# Substitutions in a minibinder against YlyA

The target was the uncharacterized *Bacillus subtilis* protein YlyA: MNDQLTAIYTELLLMKEELQSRLFEYSCFQVSTSPQAAINQKQKATLIYHIKEELQDVLLALSKIENGTFGYCEETGAPIPLAKLAVLPTARTANDFLYSVQFEKKTLPIWKSTDIEYGQALYE

The starting binder was: NPFAELLAFTPESIEAFTNYFRQIGLRPLKQFIKVVELEIKEIDPNSKKAKGLKRVLAAAKKLEKEMSQ

Backbone model:
Amino acid sequence: MNDQLTAIYTELLLMKEELQSRLFEYSCFQVSTSPQAAINQKQKATLIYHIKEELQDVLLALSKIENGTFGYCEETGAPIPLAKLAVLPTARTANDFLYSVQFEKKTLPIWKSTDIEYGQALYE
Amino acid sequence: NPFAELLAFTPESIEAFTNYFRQIGLRPLKQFIKVVELEIKEIDPNSKKAKGLKRVLAAAKKLEKEMSQ
Repeated sequence: MNDQLTAIYTELLLMKEELQSRLFEYSCFQVSTSPQAAINQKQKATLIYHIKEELQDVLLALSKIENGTFGYCEETGAPIPLAKLAVLPTARTANDFLYSVQFEKKTLPIWKSTDIEYGQALYE
Repeated sequence: NPFAELLAFTPESIEAFTNYFRQIGLRPLKQFIKVVELEIKEIDPNSKKAKGLKRVLAAAKKLEKEMSQ
């Protein structure tokens, strides 16, 4: 219903503001490096990568709502129930709701960098 | 990804998953929990996968409680 889509849109706007605020905080970087600077820098780079990827997905989902294409699997064109999209509004395919896909998105890109060109994304 | 599925159901991979969410934050963790709950509802509750996902869910919920305090 329109109320559920409105709630999803509002949640996406909040996610956008939070992610942009986190990226701004890292760009206003505190130079007080700890004795573990090398470990902290790798963890920070990993966190920044994931925040940027999520922000891109949030912006795409917002664009889809604004242009009337939200709610469809990008692979099959089949509708995705709004009740599921309320849980994961950034989902692009039906497979995005699988644990194994979420595991890959949340953990594997860091150690599989040679299989992904996200190294270039770190300079965006 | 057979490697990801093998890792996701071992105690080591579950711990890695929860430690990742300790770094990335509470809101992504809450969303992840809800996504796992959706998948459990859609699969055979007696399957090996359902049992593995319930262990993941238990670990994630424990972390959520710790991070909410």

All structures and outcomes below were predicted by computation, and none was measured experimentally.

## Helix 3 and the N-terminal region

The first mutant was Arg27Tyr/Val36Met. Its predicted affinity for the target worsened. In binder helix 3, Arg27 had formed a salt bridge with target Glu18. Tyrosine lay against target Leu14, Met15 and Glu18 and hydrogen-bonded to Glu18 through its backbone, but offered no positive charge. Met36 reached target Tyr99, which valine had only grazed. The binder shifted, and its Glu42 lost a salt bridge to target Lys84. The lost charge pairs probably outweighed the added packing, and the starting design remained the running best.

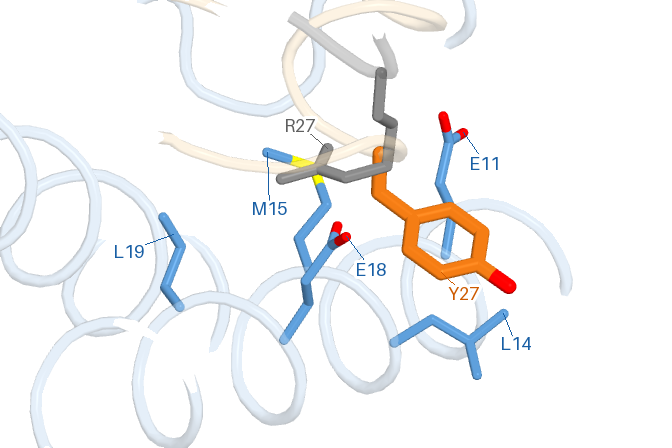
Arg27Tyr near target Leu14, Met15 and Glu18, with the old side chain gray, the new one orange and target residues blue. Only one of the repeated predictions is pictured each time, with dashes for its possible hydrogen bonds; the discussion ignores those that don't recur across predictions.

Mutant Phe9Glu/Ser13Gly, modelled against the target, showed a large gain in affinity. Neither original residue had held a steady contact. Glu9, in the loop after helix 1, now rested on target Tyr99, while Gly13 in helix 2 brushed target Phe103. Binder Ala8 also gained a backbone hydrogen bond to Tyr99 and contact with Phe103. Smaller residues may have let this segment settle against the target's aromatic rings, though neither substitution was tested alone. Both were carried forward.

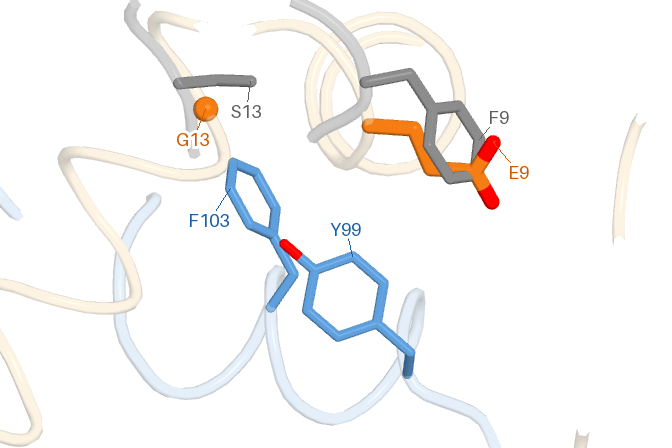
Phe9Glu/Ser13Gly beside target Tyr99 and Phe103.

Ala4Gln/Glu39Leu was predicted to bind far more loosely than the running best. Ala4 in helix 1 had touched target Glu104, while Glu39 in helix 3 had lain against target Leu98 and hydrogen-bonded to the backbone of Tyr99. The mutant could not be placed reliably, so its contacts were unknown. Leucine's side chain cannot form that hydrogen bond, a plausible cause, although crowding by glutamine could also have contributed. The pair was dropped.

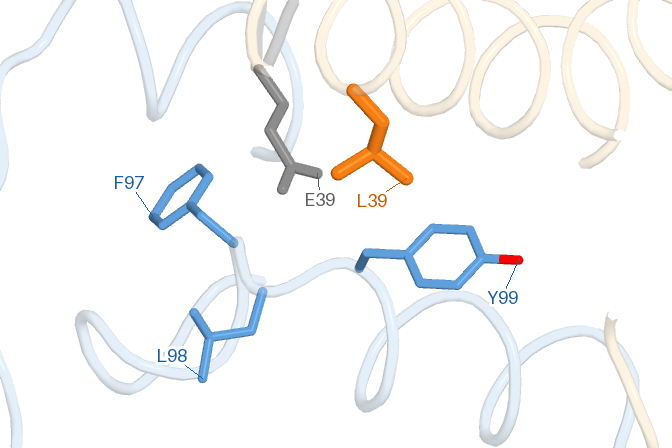
Glu39Leu with target Phe97, Leu98 and Tyr99.

Next came Glu39Met/Glu42Lys. Computed affinity worsened sharply, and again no dependable binding geometry emerged. Methionine, like leucine, lacked the carboxylate that had bonded to the backbone of target Tyr99. Lys42 put a positive charge where glutamate had paired with target Lys84, presumably turning attraction into repulsion. Either substitution could have been responsible, and neither was kept.

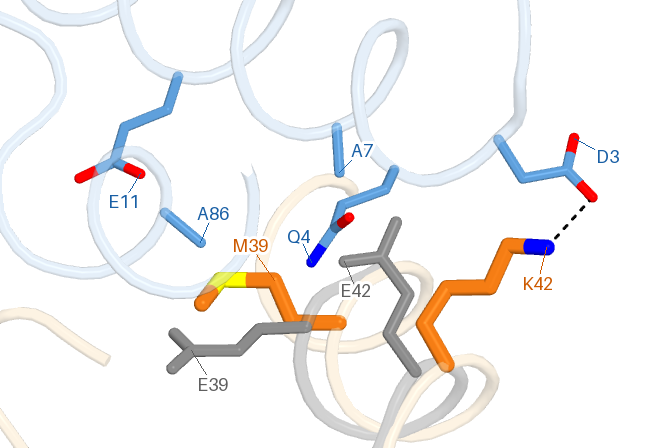
Glu39Met/Glu42Lys, with the old binder laid onto the new pose, near target Asp3, Gln4, Ala7, Glu11 and Ala86.

## Helix 2 and its flanking segments

Mutant Glu9Tyr/Ile24Trp showed essentially no change in predicted affinity. Tyr9 met target Tyr99, as glutamate had. In helix 2, Trp24 preserved isoleucine's backbone hydrogen bond to target Arg22 and its contact with Ile51, and extended to Leu47 and His50. Binder Tyr20, however, lost its contacts with target His50 and Lys106, so gains and losses may have cancelled. The running best stood.

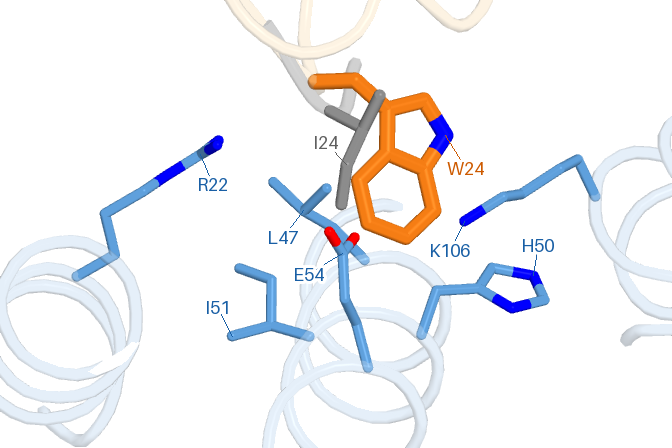
Ile24Trp among target Arg22, Leu47, His50 and Ile51.

Asn1Arg/Ala8Leu/Gln31Trp was expected to bind more loosely than the running best. Binder residue 1 moved from target Glu104 to Tyr123. Leu8 still touched target Tyr99 but lost alanine's backbone hydrogen bond to it and the contact with Phe103. In helix 3, Trp31 traded glutamine's hydrogen bond to the backbone of target Val87 for one to Glu11, and spread over Met15, Pro89 and Thr90. That wider coverage apparently did not compensate for the disturbed fit, and all three were discarded.

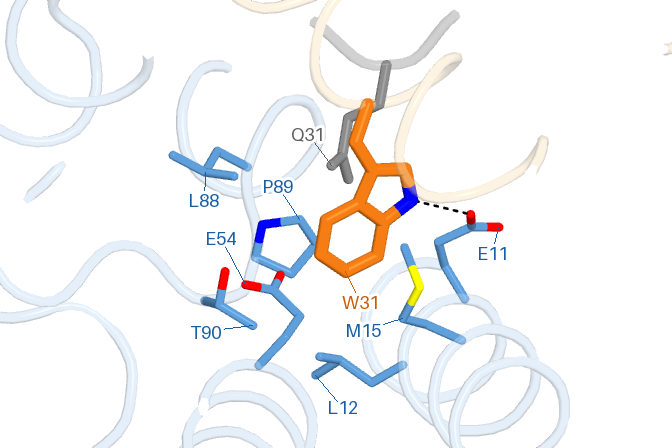
Gln31Trp with target Glu11, Met15, Leu88, Pro89 and Thr90.

The next mutant was Ala16Lys/Phe17Thr/Ala60Leu. Modelled affinity improved slightly. The longer Lys16 retained alanine's contact with target Thr107 and also reached Phe103. Thr17 gave up phenylalanine's contact with that ring but stayed against target Tyr99 and added a hydrogen bond to it. A small hydroxyl-bearing side chain may suit this partly polar aromatic neighbour. Position 60 in helix 4 had no lasting target contact before or after, leaving its contribution unexplained. All three entered the running best.

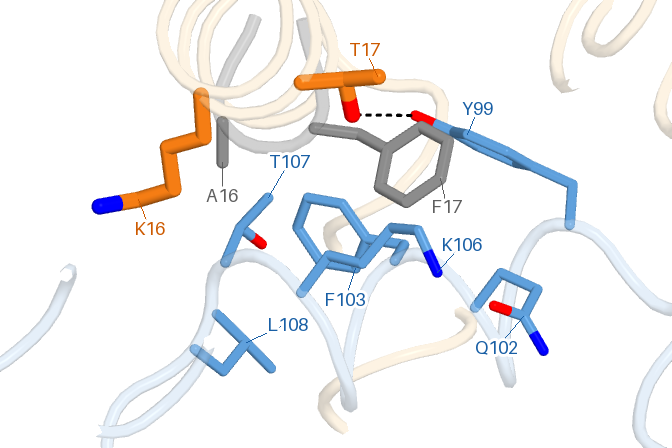
Ala16Lys/Phe17Thr near target Tyr99, Phe103 and Thr107.

Mutant Gly13Gln/Gln23Leu, modelled against the target, lost affinity. Gln13 pressed on target Phe103 and Trp111, whereas glycine had only skimmed Tyr99 and Phe103. Leu23 kept contact with target Leu47 and added Thr46, but lost its backbone hydrogen bond to Arg22. Binder Ala4, Glu5 and Leu7 also lost contacts, suggesting that bulk at position 13 displaced helix 1. Neither substitution was retained.

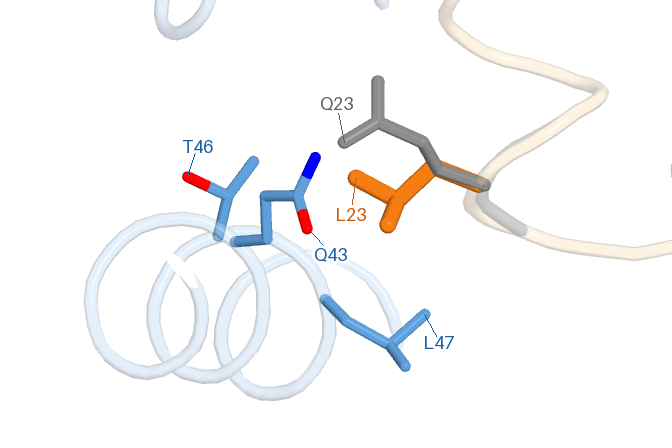
Gln23Leu, with the old binder laid onto the new pose, beside target Gln43, Thr46 and Leu47.

Glu9Tyr/Thr17His was predicted to be looser than the running best. Residue 9 remained against target Tyr99. His17 touched target Tyr99, Phe103 and Lys106 but lacked threonine's hydrogen bond, and binder Lys16 lost contact with Phe103. Because Tyr9 had earlier appeared in a neutral mutant, histidine was the likelier cause. The running best was unchanged.

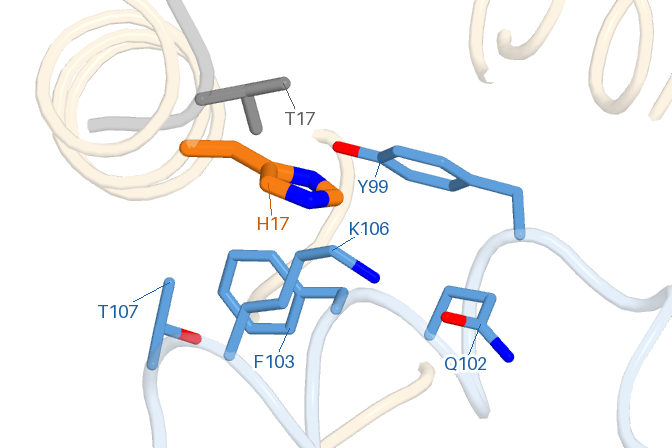
Thr17His with target Tyr99, Phe103 and Lys106.

Thr17Pro/Ile24Met followed. Its computed affinity worsened. Pro17 touched target Phe103 but lost threonine's packing and hydrogen bond with Tyr99, and binder Ala8 lost its backbone bond to the same tyrosine. Proline has no amide hydrogen and may have strained helix 2. Met24 added target Leu47 and His50 to isoleucine's contacts, as tryptophan had in a neutral mutant, which pointed toward proline as the problem. Both were set aside.

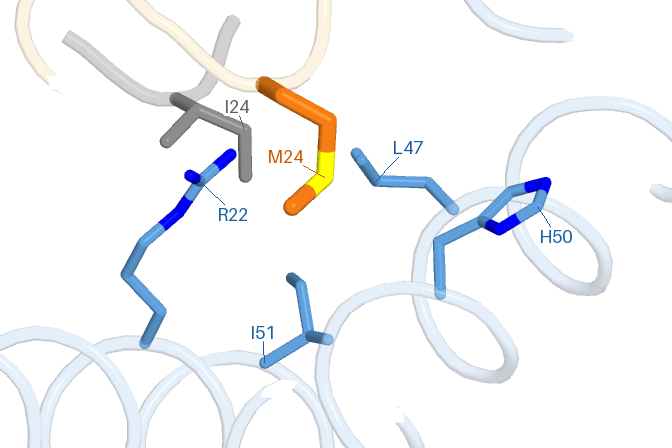
Ile24Met among target Arg22, Leu47, His50 and Ile51.

## Around target Val87, Ser100 and Leu47

Mutant Arg22His/Lys34Ile showed a loss in predicted affinity. Binder position 22 made no consistent target contact in either form. Ile34 in helix 3 sat against target Val87, which lysine had scarcely reached, but binder Gln31 exchanged its hydrogen bond to the Val87 backbone for one to target Glu11. The contacts did not clearly explain the loss, and the pair was dropped.

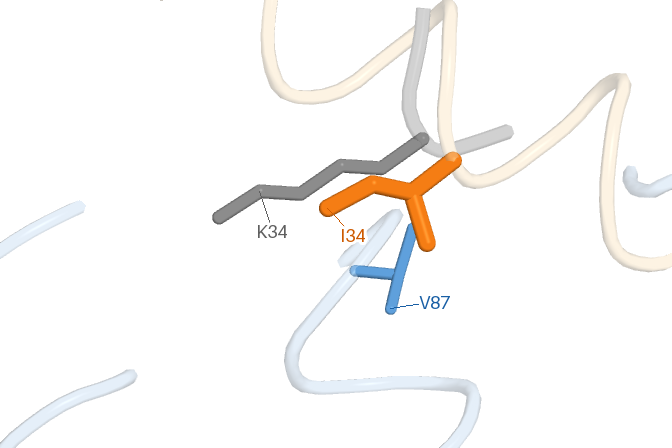
Lys34Ile beside target Val87.

Glu5Asp/Gln23Met was expected to bind more tightly than the running best. Glu5 had simply leaned on target Ser100, whereas the shorter aspartate hydrogen-bonded to it. Met23 lost glutamine's backbone bond to target Arg22 and covered Thr46 as well as Leu47. Binder Asn1 also gained contact with target Trp111. Leu23 had made the same contacts as methionine in a less favoured mutant, so Asp5 may have supplied the gain, but the differing partner substitutions left this open. Both were carried forward.

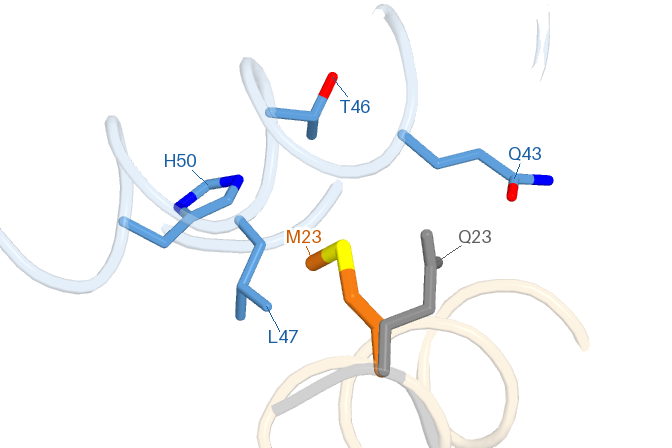
Gln23Met, with the old binder laid onto the new pose, near target Gln43, Thr46, Leu47 and His50.

## Around target Phe97 and Tyr99

Next was Asn1Tyr/Val35Phe. Modelled affinity worsened. Tyr1 stayed against target Glu104 but lost asparagine's backbone hydrogen bond to it and the contact with Trp111. Phe35 kept valine's hydrophobic partners, target Leu88 and Phe97, and extended to Tyr99 and Gln102. Binder Ala8 lost its backbone bond to Tyr99, perhaps because the new ring crowded that residue. Neither substitution was kept.

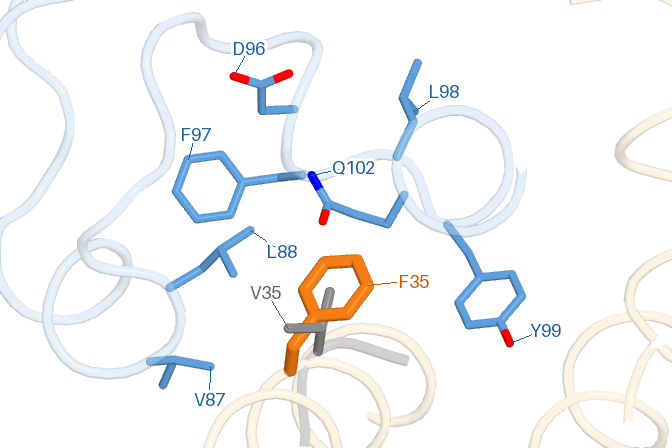
Val35Phe among target Leu88, Phe97, Tyr99 and Gln102.

Mutant Lys34Phe/Leu53Trp/Val56Pro showed a large loss in computed affinity. Phe34 replaced a glancing contact with target Val87 by packing against Lys84, Val87 and Phe97. In helix 4, Trp53 met target Tyr99 as leucine had, while Pro56 lost valine's contact with it. The binder shifted, and its Asn1 left target Glu104 and Trp111. Proline may have distorted helix 4, or the larger rings may have forced the movement. The running best stood.

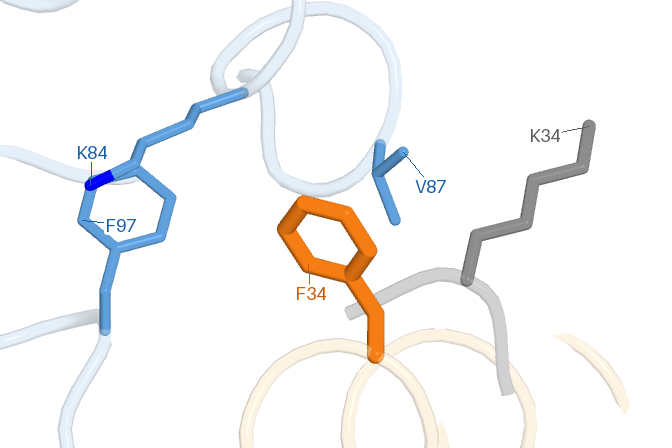
Lys34Phe with target Lys84, Val87 and Phe97.

## The interface as a whole

The overall best design carried Glu5Asp/Phe9Glu/Ser13Gly/Ala16Lys/Phe17Thr/Gln23Met/Ala60Leu. It was predicted to bind far better than the starting design, with a confidently modelled interface.

Its sequence was: NPFADLLAETPEGIEKTTNYFRMIGLRPLKQFIKVVELEIKEIDPNSKKAKGLKRVLAALKKLEKEMSQ

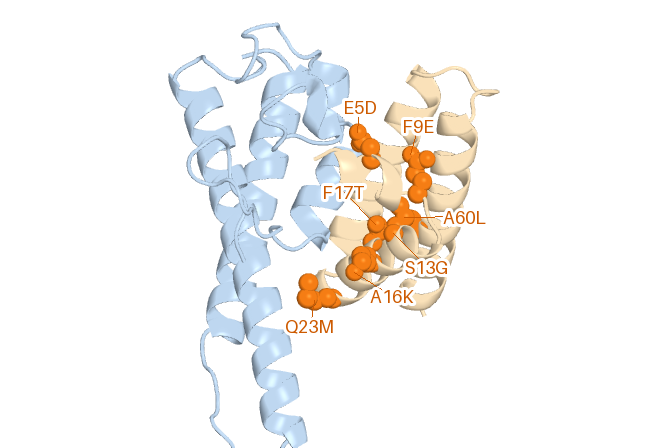
The final complex, with the target pale blue, the binder pale orange and side chains that differ from the start as orange spheres.

The predictions favoured a binder fitted closely around target Tyr99 and Phe103, with small residues at binder positions 8 and 13, hydrogen-bonding Thr17, and contacts from Glu9 and Lys16. Hydrophobic Phe32, Val35, Leu38, Leu53 and Val56 covered the target patch formed by Val87, Leu88, Phe97 and Tyr99, while binder Tyr20 and Met23 met target His50 and Leu47, respectively. The favoured polar pairs, binder residue first, were Asp5 with Ser100, Arg27 with Glu18, Glu39 with the Tyr99 backbone, and Glu42 with Lys84.

Because substitutions always came in groups, preferences at single positions remained inferences. Within that limit, the predictions favoured keeping the charged side chains at binder positions 27, 39 and 42, and avoiding both proline within helices and added bulk at positions 8, 13 and 35.